The target is a CAP-Gly domain-containing protein.

Target sequence: MYMWLLLQVLNKVLQVGDRCEVRVRGATARRGVVSFKGETKFREGIWIGITYDLPVGKNDGAVAGERYFQCADKHGGFVRPVDVETGDFPPLEDDMDEI

Starting nanobody (VHH), numbered sequentially: QVQLVESGGGLAQAGGSLRLSCAASGRPVSSLDVAWFRQPPGKEREFVAAGNWSDGTTYYADSVKGRFTISRDNAKNTVYLQMNSLKPEDTAVYYCAADEEPIGWFGEDYQYWGQGTQVTVSS

Modelled complex:
């Protein structure tokens, strides 16, 4: 029942160009820039394209021959809106195993 | 059509090791993005490990880094999760999941899922 509330929040605060943090249960939080918002051809529903600060993505903004945004290879990824928070998220400083 | 079958779960002592297998059919594992998830008792399913189909780059949850290793054997069309230094908190049903496309999402929205294999770690 939280989907409608999340969509309202996304409409207010999630725009292409925003800094963000991506959180998926179990995974290390990853930061980047929102680079796409909308429907895609690879799977139904709304997707958020992220250009990650580190090469922790899977693509360069294209999937199955369709381009949604452009970034360096391995810096791009797609997540669901519920997994993204926009705001004051500067790049994470980490030890050498992240850089 | 891709099918995934996990095996290798069971009972282990703390500090012990297990190796899980995810046998794939329908497509070569070299053409799939494969990930492992787990669902601890009474909790939501969580990400464990993933392998990039194109270059073998791997990613791990912080809770398992240095203890678990994802790998594959293309000849057997199988992905493995080697679990070392097991802890009671590793107790969960472990699932392998796969996508045909490199979407880059580590959440639960994968195309194909196995049935799960139980891992129980006792003190």
């Amino acid at each position: 029942m939280y989907m409608w509330l999340l969509l309202q929040v996304l409409n207010k605060v999630l725009q292409v160009g925003d800094r963000c943090e991506v959180r998926v249960r179990g995974a290390t939080a990853r930061r980047g820039v929102v680079s796409f918002k909308g429907e895609t051809k690879f799977r139904e529903g709304i997707w958020i394209g992220i250009t990650y600060d580190l090469p922790v993505g899977k693509n360069d903004g294209a999937v199955a021959g369709e381009r949604y945004f452009q970034c360096a290879d391995k810096h791009g990824g797609f997540v669901r809106p519920v997994d993204v928070e926009t705001g004051d998220f500067p790049p994470l400083e980490d030890d050498m195993d992240e850089i | 059509q891709v099918q995934l079958v996990e095996s290798g779960g069971g009972l282990a002592q703390a500090g012990g090791s297990l190796r899980l297998s995810c046998a794939a059919s329908g497509r070569p594992v070299s053409s799939l993005d494969v990930a492992w998830f787990r669902q601890p008792p009474g909790k939501e399913r969580e990400f464990v490990a993933a392998g990039n189909w194109s270059d073998g780059t791997t990613y791990y949850a912080d809770s398992v880094k240095g203890r678990f290793t994802i790998s594959r054997d293309n000849a057997k069309n199988t992905v493995y999760l080697q679990m070392n230094s097991l802890k009671p908190e590793d107790t969960a049903v472990y699932y392998c999941a796969a996508d045909e496309e490199p979407i880059g999402w580590f959440g639960e929205d994968y195309q194909y899922w196995g049935q799960g294999t139980q891992v129980t770690v006792s003190s």

All structures and effects are computed rather than measured, with outcomes drawn from comparisons of predicted interfaces.

The first design, G51W/N52H in the nanobody's CDR2, is predicted to weaken binding. The backbone of G51 hydrogen-bonds to target K58, whereas W51 has no stable partner. H52 rests against K58, which N52 only grazes, but this apparently fails to compensate. The starting nanobody remains the incumbent, the best design so far and the basis for the next.

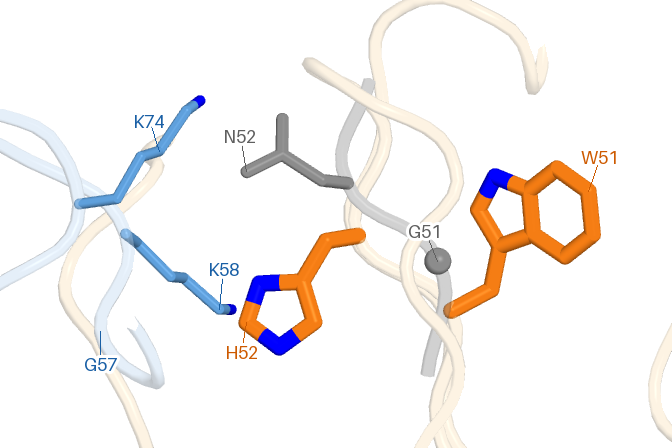
G51W/N52H beside target G57, K58 and K74, with old side chains in gray, new ones in orange and target residues in blue. Throughout, dashed lines are the polar contacts of just the one model drawn; only those that persist from model to model count as bonds in the text.

S54Y/F106T/G107L ranks far lower. In the incumbent, S54 hydrogen-bonds to target K74, while in CDR3, F106 lies against target K58 and G107 skims target V24. The variant cannot be placed reliably, so its contacts offer no explanation.

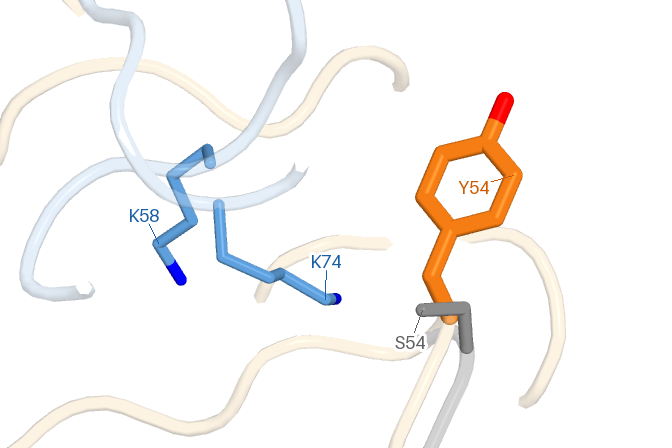
S54Y near target K58 and K74, with the variant superimposed on the incumbent's pose.

Y59N/F106I is expected to hurt. In CDR2, N59 turns a marginal contact with target R30 into a hydrogen bond, and residue 106 moves from target K58 to W47. Binder W105 gains contact with R30, while E101 loses its packing against target A64. These mixed changes point to no single cause.

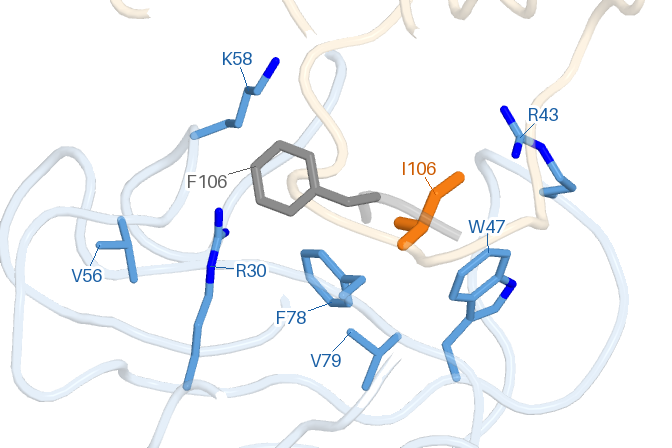
F106I among target R30, W47, K58 and F78.

With I103S/G104D/G107S in CDR3, predicted affinity rises. S103 gives up the isoleucine's contact with target W47 but still meets F42 and F78, keeps the backbone hydrogen bonds to target N59 and F78, and adds a side-chain bond to the F78 backbone. Where G104 made only glancing contacts, D104 forms a salt bridge with target R30, hydrogen-bonds to Y52 and rests on V79. S107 touches the target only lightly. Pairing a carboxylate with R30 plausibly drives the gain, although no replacement is tested alone. This design becomes the incumbent.

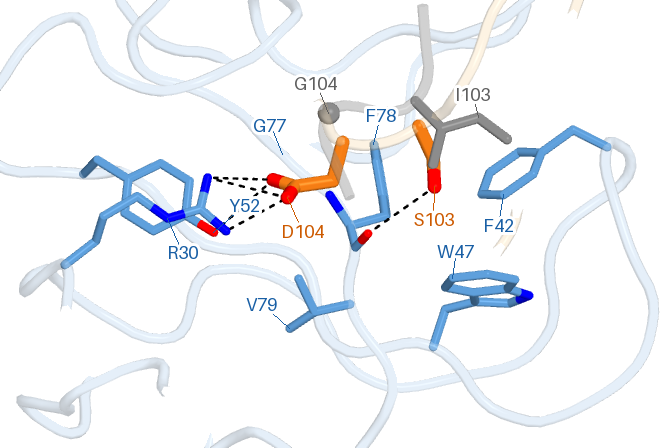
I103S/G104D with target R30, F42, W47, Y52, F78 and V79.

E101N/F106I ranks lower than this new incumbent. N101 stays against target V63 but lacks the glutamate's hydrogen bond to the A64 backbone. F106, which now sits on target V24, A27 and R30, gives way to an isoleucine with the same neighbors. Either the missing bond or the smaller nonpolar surface could be responsible.

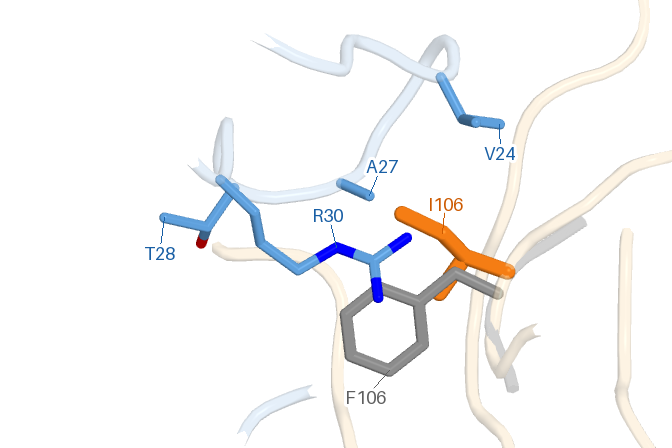
F106I beside target V24, A27, T28 and R30.

D55G/D109N is predicted to be deleterious. G55 in CDR2 loses the salt bridge to target K74. N109 in CDR3 preserves the contacts with target R43 and W47, but its neutral amide cannot form the salt bridge to R80. The lost charge pairs probably outweigh a contact regained between framework F47 and target G26.

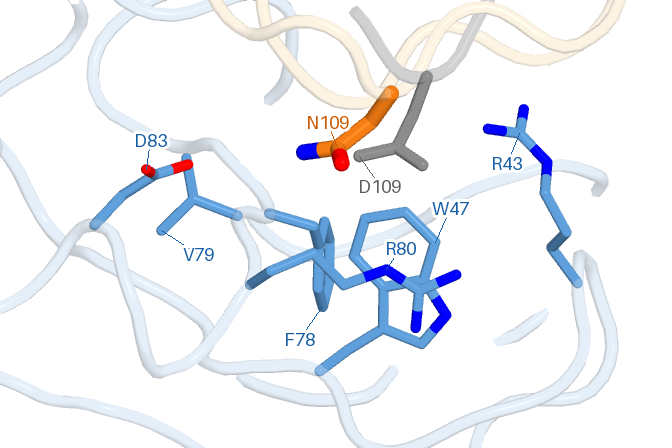
D109N with target R43, W47 and R80.

E101I/D109N is predicted to be about neutral. The salt bridge to target R80 disappears again, and residue 101 exchanges target V63 and A64 for F42. Binder D104 adds a backbone hydrogen bond to target K58, and binder F47 shifts from target A27 to G26. Isoleucine against an aromatic ring may help offset the losses, but the incumbent is retained.

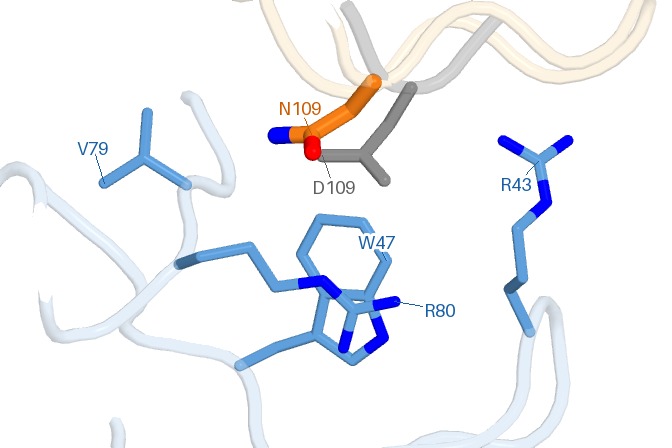
D109N near target R43, W47, V79 and R80.

Predicted affinity falls sharply with D55R/E101D/D104W. No dependable binding mode emerges, so the reasons must be inferred from the incumbent. Arginine would put a positive charge near target K74, tryptophan removes the carboxylate paired with target R30 and Y52, and the shorter D101 may not reach target A64.

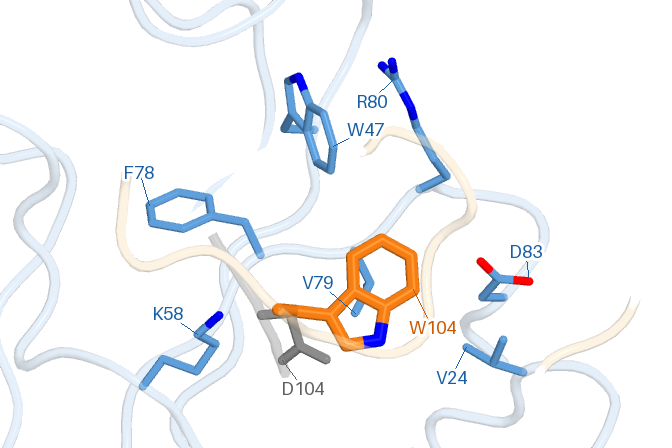
D104W with target V24, W47, F78, V79 and R80.

P102L/S103D/F106K is expected to hurt greatly. The modelled placement is uncertain. In the incumbent, P102 leans on target K58, S103 on F42 and F78, and F106 on V24, A27 and R30. An acid against aromatic rings and a lysine beside an arginine both seem poor matches.

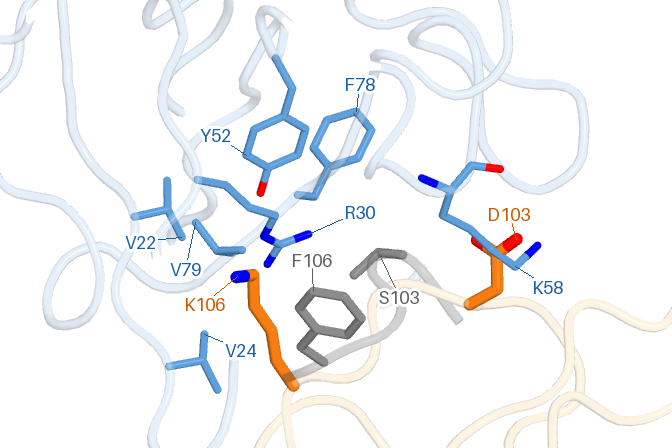
S103D/F106K near target V24, R30 and F78, with the variant overlaid on the incumbent's pose.

F106R/Q111L ranks much lower. The nanobody docks differently: residue 106 leaves target V24, A27 and R30 for a salt bridge with target D73, close to the like charge of K74. L111 in CDR3 loses the glutamine's faint contact with target R43. A cation may be ill suited to the partly nonpolar, partly basic patch that F106 occupies.

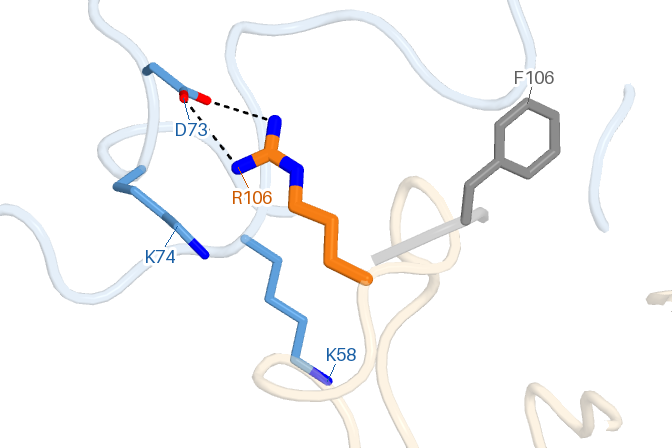
F106R beside target K58, D73 and K74, with the incumbent superimposed on the new pose.

Y59R/S103D/W105L is predicted to weaken binding substantially. R59 gains a hydrogen bond to the backbone of target P55. D103 remains against target F42 and F78 but loses the bond to target N59 and the serine's side-chain bond to F78. L105 keeps target K58 without the tryptophan's bond to the G57 backbone. Binder E101 also parts from target V63, and D104 from target Y52. The cost of burying a charge at 103 may contribute.

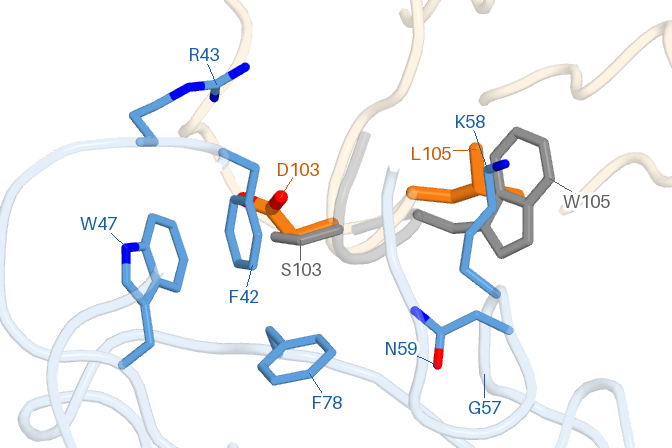
S103D/W105L among target F42, G57, K58, N59 and F78.

D33E/S103G is predicted to strengthen binding. In CDR1, the longer E33 keeps the salt bridge to target K58 and also lies against that lysine. G103 sheds the serine's side-chain contacts yet holds both backbone hydrogen bonds, to target N59 and F78, suggesting that the hydroxyl is dispensable. Binder D104 and W105 lose their bonds to target Y52 and G57, respectively, so the contacts explain the gain only in part. Both replacements pass into the incumbent.

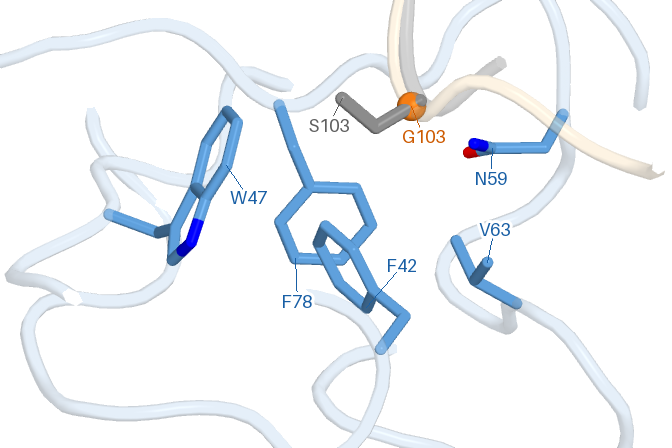
S103G with target F42, W47, N59 and F78.

G103S/D104F/S107L ranks far below that design. The complex cannot be modelled with confidence. Because serine at 103 was accommodated earlier, likelier causes are the loss of the D104 salt bridge to target R30 or added bulk at 107, near target V24.

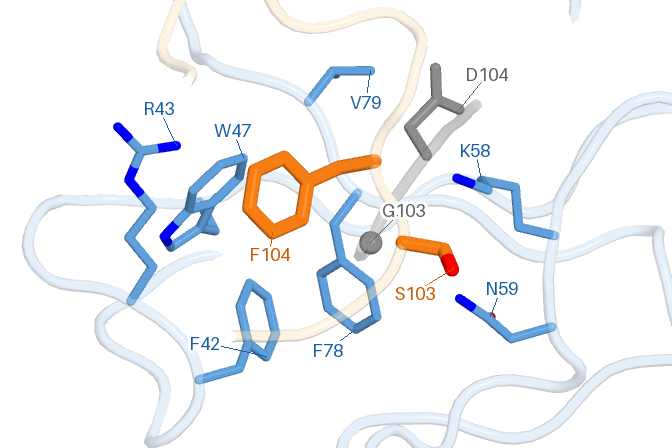
G103S/D104F near target F42, W47, N59, F78 and V79.

E33I/F106W/S107L is predicted to be strongly deleterious. This variant also finds no reliable orientation. Isoleucine cannot pair with the charge of target K58, and larger residues at 106 and 107 might crowd the surface around target V24, but these effects cannot be separated.

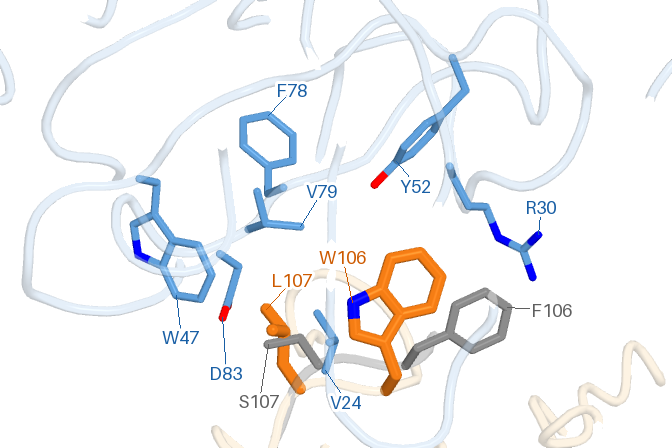
F106W/S107L with target V24, R30, Y52 and V79.

With P102A/G103S, predicted affinity falls steeply. A102 only brushes target K58, on which the proline ring rests. S103 recovers its contacts with target F42 and F78, and binder F47 and W105 regain theirs with target A27 and G57. The contacts hardly account for so large a drop; proline at 102 may help hold the loop in shape.

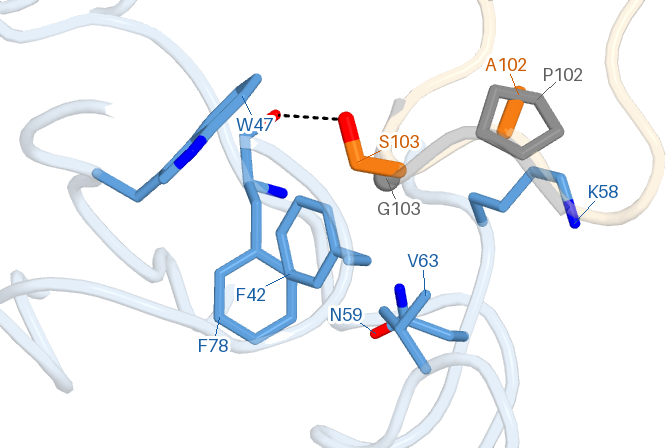
P102A/G103S beside target F42, K58, N59 and F78.

S30D/E33D/G103P is predicted to be beneficial. P103 gives up the hydrogen bond to target N59 but keeps the backbone bond to F78 and sets its ring against F42, W47 and F78. In CDR1, residue 30 has no lasting contact before or after, and D33 retains the salt bridge to target K58 without the extra packing. Binder D104 and W105 recover their bonds to target Y52 and G57. Proline plausibly fills the aromatic patch while stiffening the loop, though its share is not isolated. All three replacements are kept.

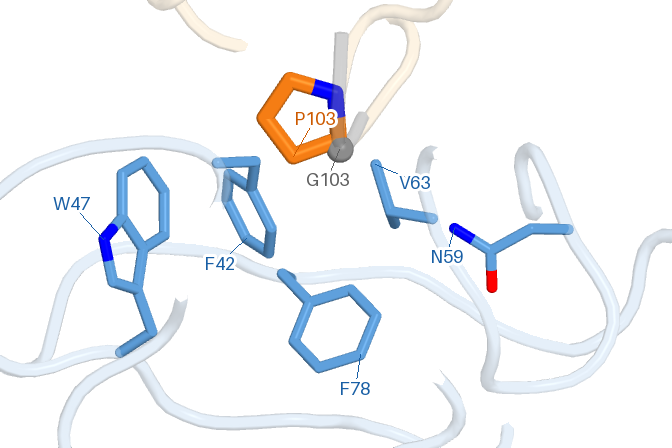
G103P with target F42, W47, N59, V63 and F78.

This design is the best overall. It differs from the start by S30D/I103P/G104D/G107S, ranks far higher and has a confidently predicted interface.

Final sequence: QVQLVESGGGLAQAGGSLRLSCAASGRPVDSLDVAWFRQPPGKEREFVAAGNWSDGTTYYADSVKGRFTISRDNAKNTVYLQMNSLKPEDTAVYYCAADEEPPDWFSEDYQYWGQGTQVTVSS

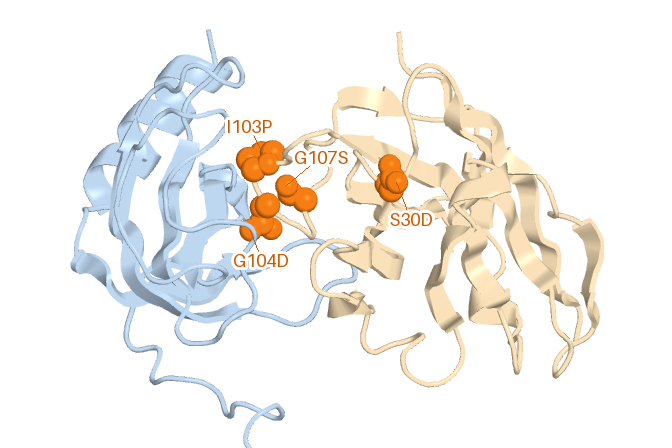
The final complex, with the target in pale blue, the binder in pale orange and side chains that differ from the start as orange spheres.

The predictions favor a binder that meets this target's basic residues with acids and its aromatic patch with a compact CDR3. Binder D33, D55, D99, D104 and D109 pair with target K58, K74, R43, R30 and R80, respectively, and glutamate also serves at 33. Position 103 bonds to the backbone of target F78 and suits a small, uncharged residue, with proline in the highest-ranked design. Around it, the favored side chains are rings: P102 and W105 against target K58, and F106 over target V24, A27 and R30. Binder E101 contacts target V63 and A64, while framework E44, E46, F47 and D62, never varied, hold the target loop from R25 to T28.

The predictions disfavor designs that remove the acid at binder position 55 or 104, replace P102, put aspartate at 103 or a positive charge at 106, or introduce a bulky residue at 51 or 107. Each of these cautions rests on replacements made in combination.